Sequence edits in a minibinder against HupD

The surface this binder covers on HupD, a bacterial hydrogenase expression/formation protein, is built mostly from loops. One presents an asparagine beside a leucine and a methionine, another a glycine and a pair of threonines, and a third a largely hydrophobic stretch, with glutamates on helices nearby. Nothing here has been assayed: the structures and all effects on binding are a model's predictions.

The target sequence is: MRIVVLGVGNVLMSDEGVGVHAVERLQSRFRIPDEVELVDGGTTGMELLPMLHGADQLIIVDAVRVGQPPGSVVRLIDDEVPAFFKTKLSPHQIGVSDMLAALKFGGGSPQRVVLIGVQPVSLDLAMTLSAPVADRLDEVVGMVQDELAALGRPLTPL

The starting binder, a helical design of 81 residues, is: SGKLVEEVTVDDLMELLRDRVRWLMEEEGVTYEEAREAVRWALEFPRKNMPGRRLEEILLFLIEDAVTQVAIRMAREERAQ

A model of the two together, with the target as the first chain:
């Protein structure tokens, strides 16, 4: 079983980088099983296809505009994920939506896609998360850990 | 090709991103001046905060996305007046 944890977003744009920060925190704090790949996807979109092709499980962490209070965290599954990106018009989210559609069309679809999304507070040019989003980062990391544990791959601390 | 980020000029980046700038102008109604100002803004931060970093492909993608978001924001704020 091959599990990909994909952090996407722009680390130069404050909370847009939350997905990448989550992957970095996972990598720095936990021993990662061989079946689990942590991927910093940045804003490359379709260039991610070779990394994701043949993944059985895909967990995406991203900043998403969900119409909820700033700092809110959401969890979306499978068909909820592409439908959600069609209604949220971030440039890198258009690329992720196209990538997911390409996986589905090309026969390389994972059995399950989970999106863990964080409503951004700040989109300023900064390499740091806003305080409200930074305060939720351990919760986001915990949600990824829970998904992995449910798949029989609990993370152990370094 | 391999320039340090502090050596990259606005004109260099406008050329590297010319397809993105064209897209912004055609699809988002961004003016050339707004795109150029967005490039200036997006380049200023890495110049200050990433001395010695090379403008490699990964960093260029992040800068391109930042230019895109800032340019669209400027254009929308301008038209909302």
């Amino acid at each position: 079983m091959r599990i990909v944890v994909l952090g996407v977003g722009n680390v130069l744009m404050s909370d847009e980088g939350v997905g990448v920060h989550a992957v970095e925190r996972l990598q720095s704090r936990f021993r990662i099983p061989d079946e689990v790949e942590l991927v910093d996807g940045g804003t490359t979109g379709m260039e991610l296809l070779p990394m994701l092709h043949g993944a059985d499980q895909l967990i995406i962490v991203d900043a998403v505009r969900v119409g909820q209070p700033p700092g809110s965290v959401v969890r979306l599954i499978d068909d909820e994920v592409p439908a959600f990106f069609k209604t949220k018009l971030s440039p890198h989210q258009i690329g992720v939506s196209d990538m997911l559609a390409a996986l589905k069309f090309g026969g390389g679809s994972p059995q399950r896609v989970v999106l863990i999304g964080v409503q951004p507070v700040s989109l300023d040019l900064a390499m740091t998360l806003s305080a409200p989003v930074a305060d939720r980062l351990d919760e986001v990391v915990g949600m990824v850990q829970d998904e992995l544990a449910a798949l029989g791959r609990p993370l152990t601390p370094l | 090709s391999g320039k340090l980020v502090e050596e990259v000029t606005v004109d260099d980046l406008m050329e590297l991103l010319r397809d993105r700038v064209r897209w912004l102008m055609e699809e988002e109604g961004v003016t050339y001046e707004e795109a150029r100002e967005a490039v200036r803004w997006a380049l200023e931060f890495p110049r200050k905060n990433m001395p010695g970093r090379r403008l490699e492909e990964i960093l260029l993608f992040l800068i391109e996305d930042a230019v895109t978001q800032v340019a669209i924001r400027m254009a929308r704020e301008e038209r909302a007046q």

Each candidate is an edit of the incumbent, the best design so far, and is judged against it. An edit is carried forward only if it comes out ahead.

The first candidate, D65L in the binder's third helix, is predicted to weaken binding. The aspartate hydrogen-bonds to target N10 and rests against target T43. Leucine has similar bulk but no polar group, and the model can no longer place the binder with confidence, which suggests that the hydrogen bond helps to position it.

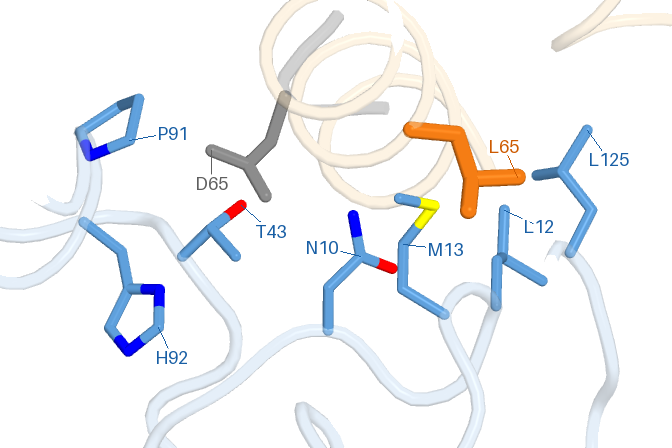
D65L laid onto the incumbent's pose near target N10 and T43, with the old side chain gray, the new one orange and target residues blue. Throughout, dashed lines are the polar contacts of just the one model drawn; the text counts only contacts that most of the models share.

R73F, farther along that helix, also comes out behind in the prediction. The arginine donates a hydrogen bond to the backbone of target L123, which a phenyl ring cannot do. The binder's placement again becomes uncertain, plausibly for want of that anchor.

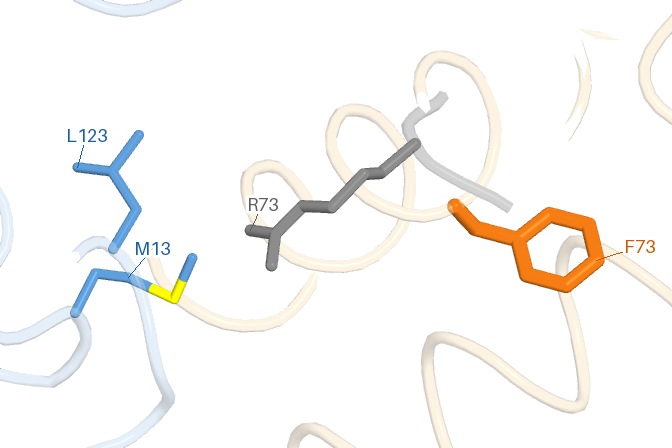
R73F laid onto the incumbent's pose beside target M13 and L123.

W41L, in the second helix, is predicted to be beneficial and gives a new incumbent. Tryptophan and leucine both only graze target L125, but elsewhere binder Q69 gains a hydrogen bond to target E16, and binder V70 meets target L125. Perhaps the smaller side chain lets the third helix settle closer.

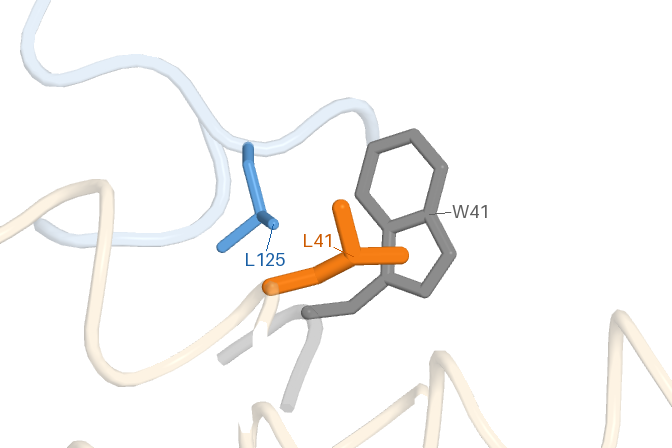
W41L next to target L125.

With E57R, in the third helix, the binder is far less likely to bind, by the model. The glutamate lies near the like charge of target E47, so reversing it looks chemically sensible, yet the variant has no reliable placement on the target. The contacts do not explain this result.

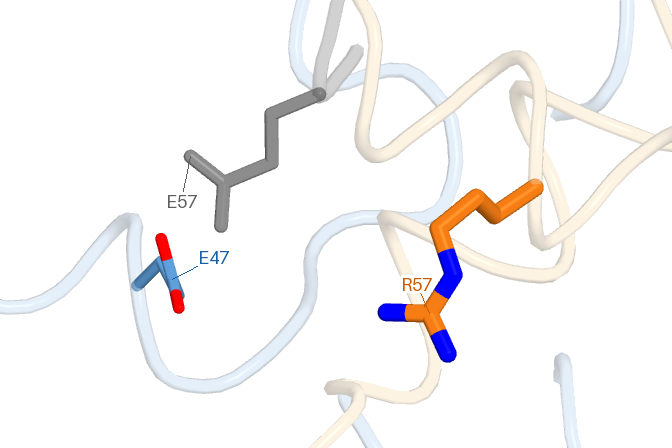
E57R laid onto the incumbent's pose near target E47.

P46V, in the second helix, is predicted to strengthen binding greatly, and the incumbent becomes W41L+P46V. The proline makes no lasting contact, whereas valine sits against target L12. Valine also restores the backbone amide hydrogen that proline lacks, so the gain may reflect a more regular helix as well as added hydrophobic packing.

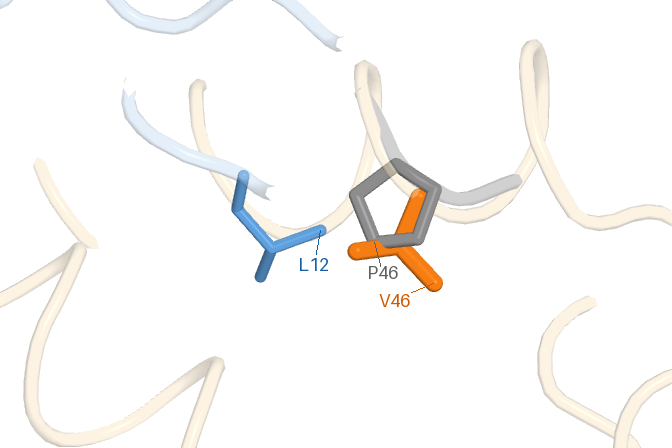
P46V next to target L12.

E57R, tried on this new background, comes out ahead in the prediction. Here the glutamate has no consistent partner, while arginine forms a salt bridge with target E47. Binder F61 gains a backbone hydrogen bond to target T43 and contact with E47, and binder D65 comes against T43. The same edit has thus gone both ways, presumably because the salt bridge pays only once V46 helps seat the binder. The incumbent is now W41L+P46V+E57R.

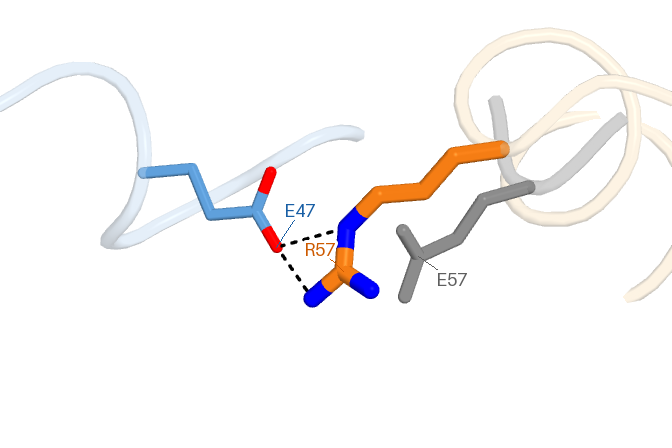
E57R next to target E47.

L62M, in the third helix, is predicted to be deleterious. The leucine nestles among target N10, L12, G42 and T43, with a backbone hydrogen bond to N10. Methionine keeps that bond but packs only against L12, and binder F61 loses its backbone bond to target T43. A flexible, unbranched chain seems to fill this hollow less well.

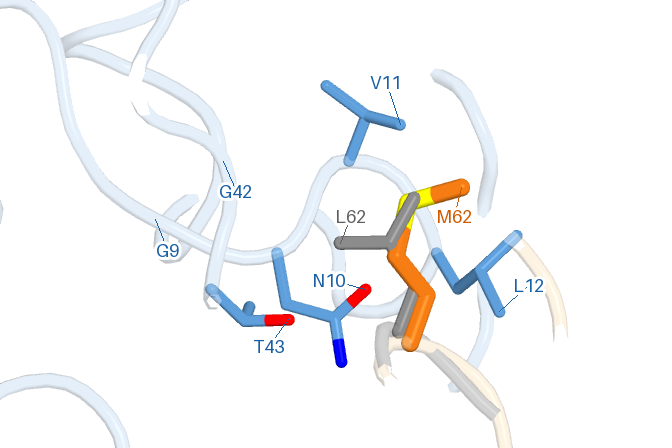
L62M among target N10, L12, G42 and T43.

F45L, in the second helix, is predicted to be neutral, so the incumbent stands. Leucine reaches the same target residues as the ring: L12, L125, A126 and M127. Binder M50, A66 and Q69 pick up contacts with target M127, L12 and E16, respectively, to no net advantage. Aromaticity appears dispensable on this greasy patch.

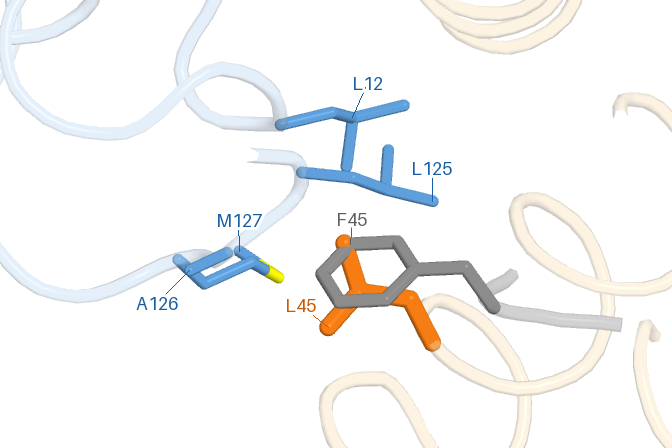
F45L with target L12, L125, A126 and M127.

The prediction puts F61T, in the third helix, about level with the incumbent. Threonine gives up the ring's contacts with target T44 and E47 but retains the backbone hydrogen bond to target T43. I infer that the main chain matters more here than the ring does.

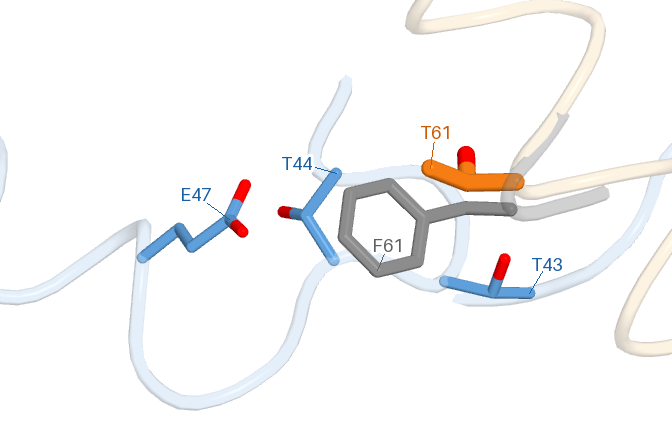
F61T with target T43, T44 and E47.

V70M, later in the same helix, leaves the binder about as likely to bind, by the model. Either side chain leans on target L125. There seems to be room for a longer hydrophobic residue, but the extra length finds no new partner.

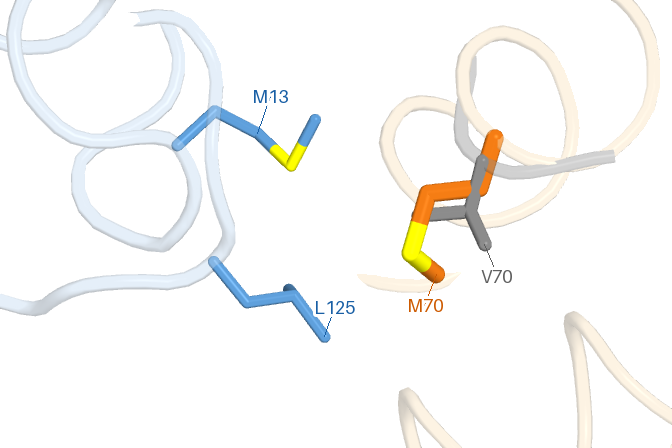
V70M near target M13 and L125.

I63M, also in the third helix, is predicted to weaken binding. Both residues merely brush target L12, and the changes show up elsewhere: binder F61 loses its backbone bond to target T43, and binder L62 its contact with that threonine, although binder Q69 gains a bond to target E16. The isoleucine may help hold its neighbours in place.

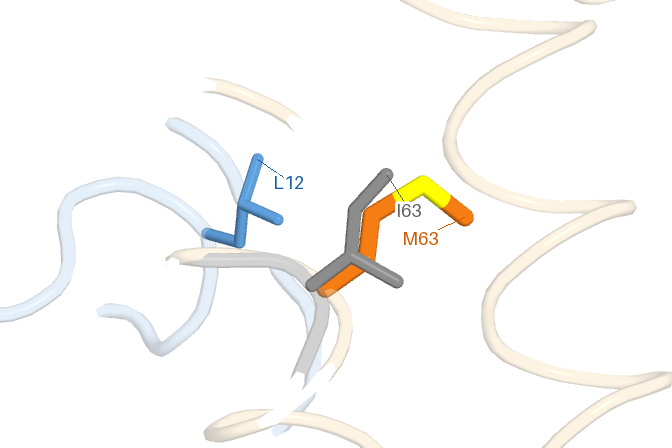
I63M next to target L12.

E28L, in the first helix, is neutral in the prediction. Neither glutamate nor leucine engages the target persistently, which probably explains why trading a charge for a hydrophobic group matters so little.

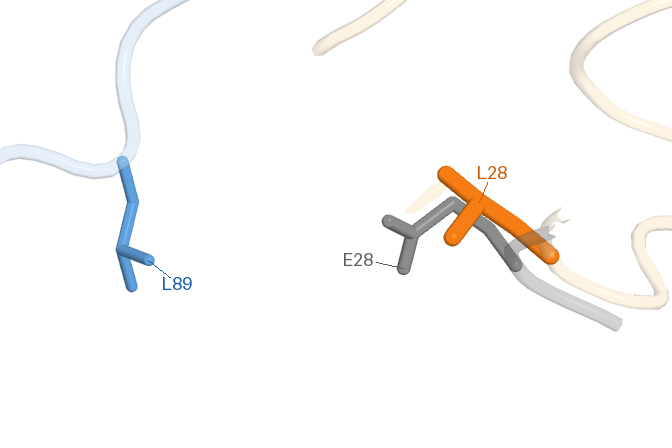
E28L with target L89.

F45I comes out about even in the prediction. Isoleucine keeps target L125 and M127 but lets go of L12 and A126. As with leucine at this position, binder M50, A66 and Q69 gain contacts, and these may offset what the smaller side chain gives up.

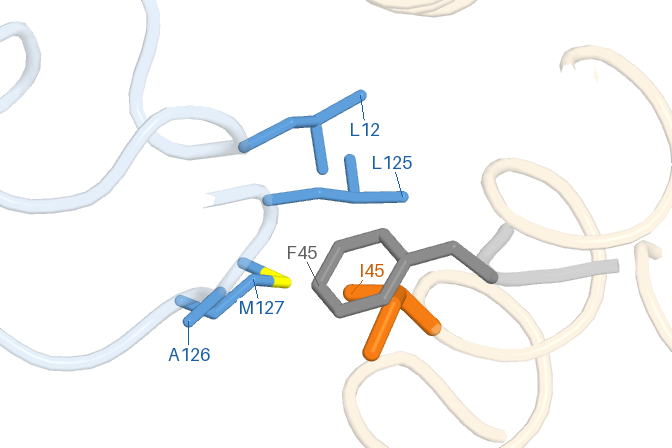
F45I with target L12, L125, A126 and M127.

L62W is predicted to be strongly deleterious. Tryptophan adds a hydrogen bond to the backbone of target G9 and a contact with target V11, but no longer touches target T43. Binder F61 and D65 lose their links to T43 as well. The large indole probably levers the helix away from that loop, a cost its new contacts do not repay.

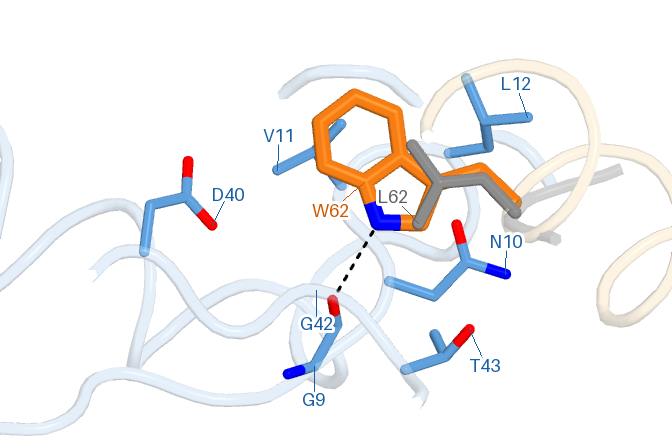
L62W among target G9, N10, V11, L12, G42 and T43.

F45W falls far behind in the prediction. Tryptophan retains all of the phenylalanine's partners and adds a hydrogen bond to the backbone of target L125, while binder M50 gains target L12 and M127. However, binder N49 parts from target M127, and binder V70 from target L125. Since smaller hydrophobic residues are tolerated here, excess bulk is the likely trouble.

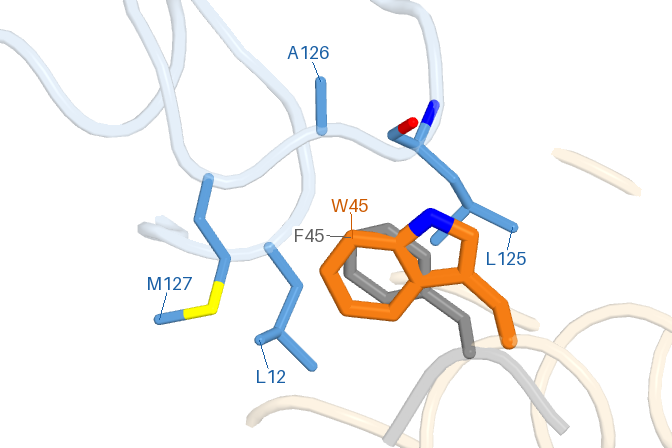
F45W with target L12, L125, A126 and M127.

D65L, now made on W41L+P46V+E57R, is predicted to weaken binding sharply. The aspartate still bonds to target N10 and lies against target T43, and with leucine the model again finds no dependable binding arrangement. The edits gained in the meantime apparently cannot stand in for this polar contact.

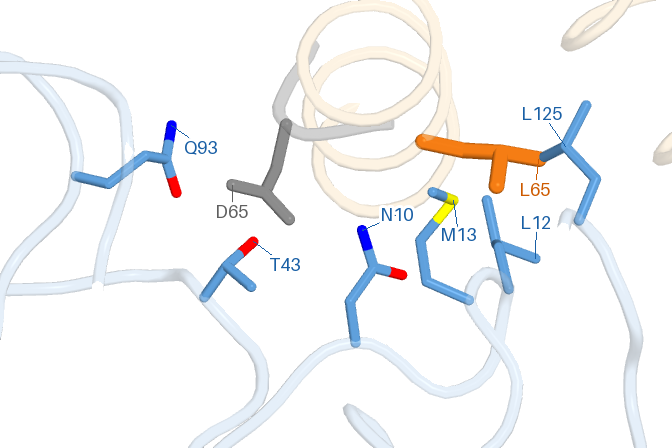
D65L laid onto the incumbent's pose near target N10, L12, M13 and T43.

L62Q makes the binder less likely to bind, by the model. Glutamine preserves the backbone bond to target N10 and the contact with target L12, but loses leucine's packing against N10, G42 and T43. A bond from binder Q69 to target E16 does not rescue it. Taken with methionine and tryptophan, this suggests that the site selects for leucine's shape.

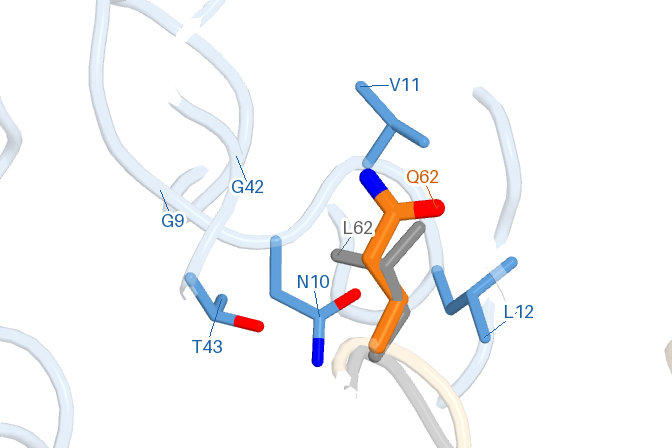
L62Q among target N10, L12, G42 and T43.

A66F, in the third helix, comes out far behind in the prediction. The alanine lies against target M13. Phenylalanine keeps that contact and reaches target L125, while binder V70 loses its own hold on L125. The ring probably acts as a wedge where the helix needs to approach closely.

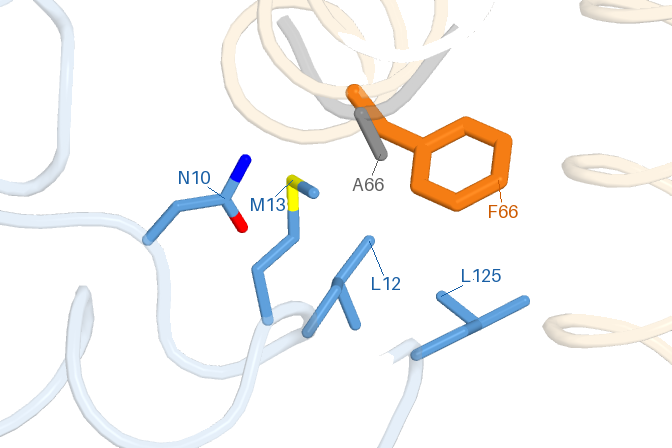
A66F near target M13 and L125.

W23I, in the first helix, is predicted to be neutral. Neither residue stays in contact with the target. Binder Q69 gains the hydrogen bond to target E16, but that bond has accompanied better, worse and unchanged candidates, so it is a poor guide to the outcome.

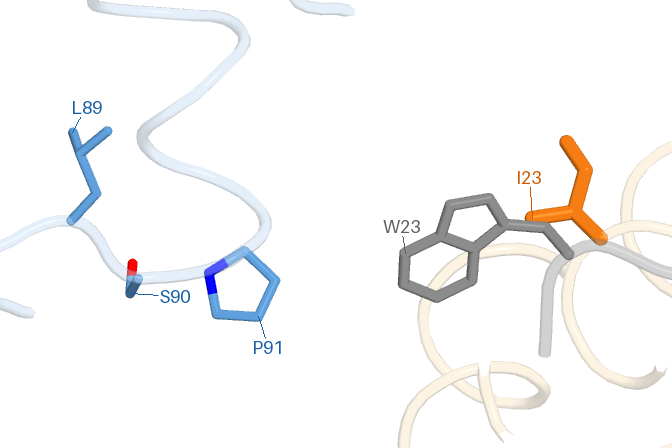
W23I with target L89, S90 and P91.

The best design overall is W41L+P46V+E57R, which comes out far ahead of the start in the prediction and has a confidently modelled interface.

Its sequence is: SGKLVEEVTVDDLMELLRDRVRWLMEEEGVTYEEAREAVRLALEFVRKNMPGRRLERILLFLIEDAVTQVAIRMAREERAQ

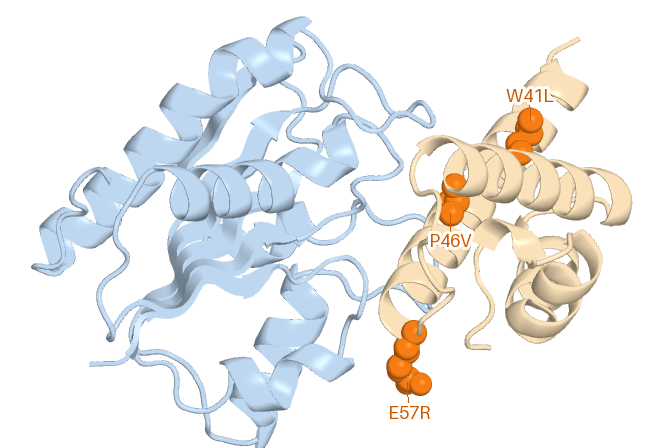
The whole final complex, with the target pale blue, the binder pale orange and the side chains of W41L+P46V+E57R as orange spheres.

The predictions favor a binder that covers the target's L12, M13, L125 and M127 with hydrophobic side chains of moderate size. On the binder's second helix, that means phenylalanine, leucine or isoleucine at 45, valine in preference to proline at 46, and leucine in preference to tryptophan at 41. On the third, it means leucine at 62, a small residue such as alanine at 66, and valine or methionine at 70, with isoleucine at 63 apparently in a supporting role.

Around that packing, the favored polar contacts run from binder D65 to target N10, from binder R73 to the backbone of target L123, and from the binder's backbone at 61 and 62 to target T43 and N10. Arginine at binder position 57 pairs usefully with target E47, though only in the background containing V46. The ring at binder position 61 can give way to threonine, and the edits tried at 23 and 28 make little difference.

What the predictions disfavor is a hydrophobic replacement for binder D65 or R73, any loosening of the fit against target T43, and oversized rings within the interface: tryptophan at 45 or 62 and phenylalanine at 66 each make new contacts, yet are all predicted to weaken binding greatly.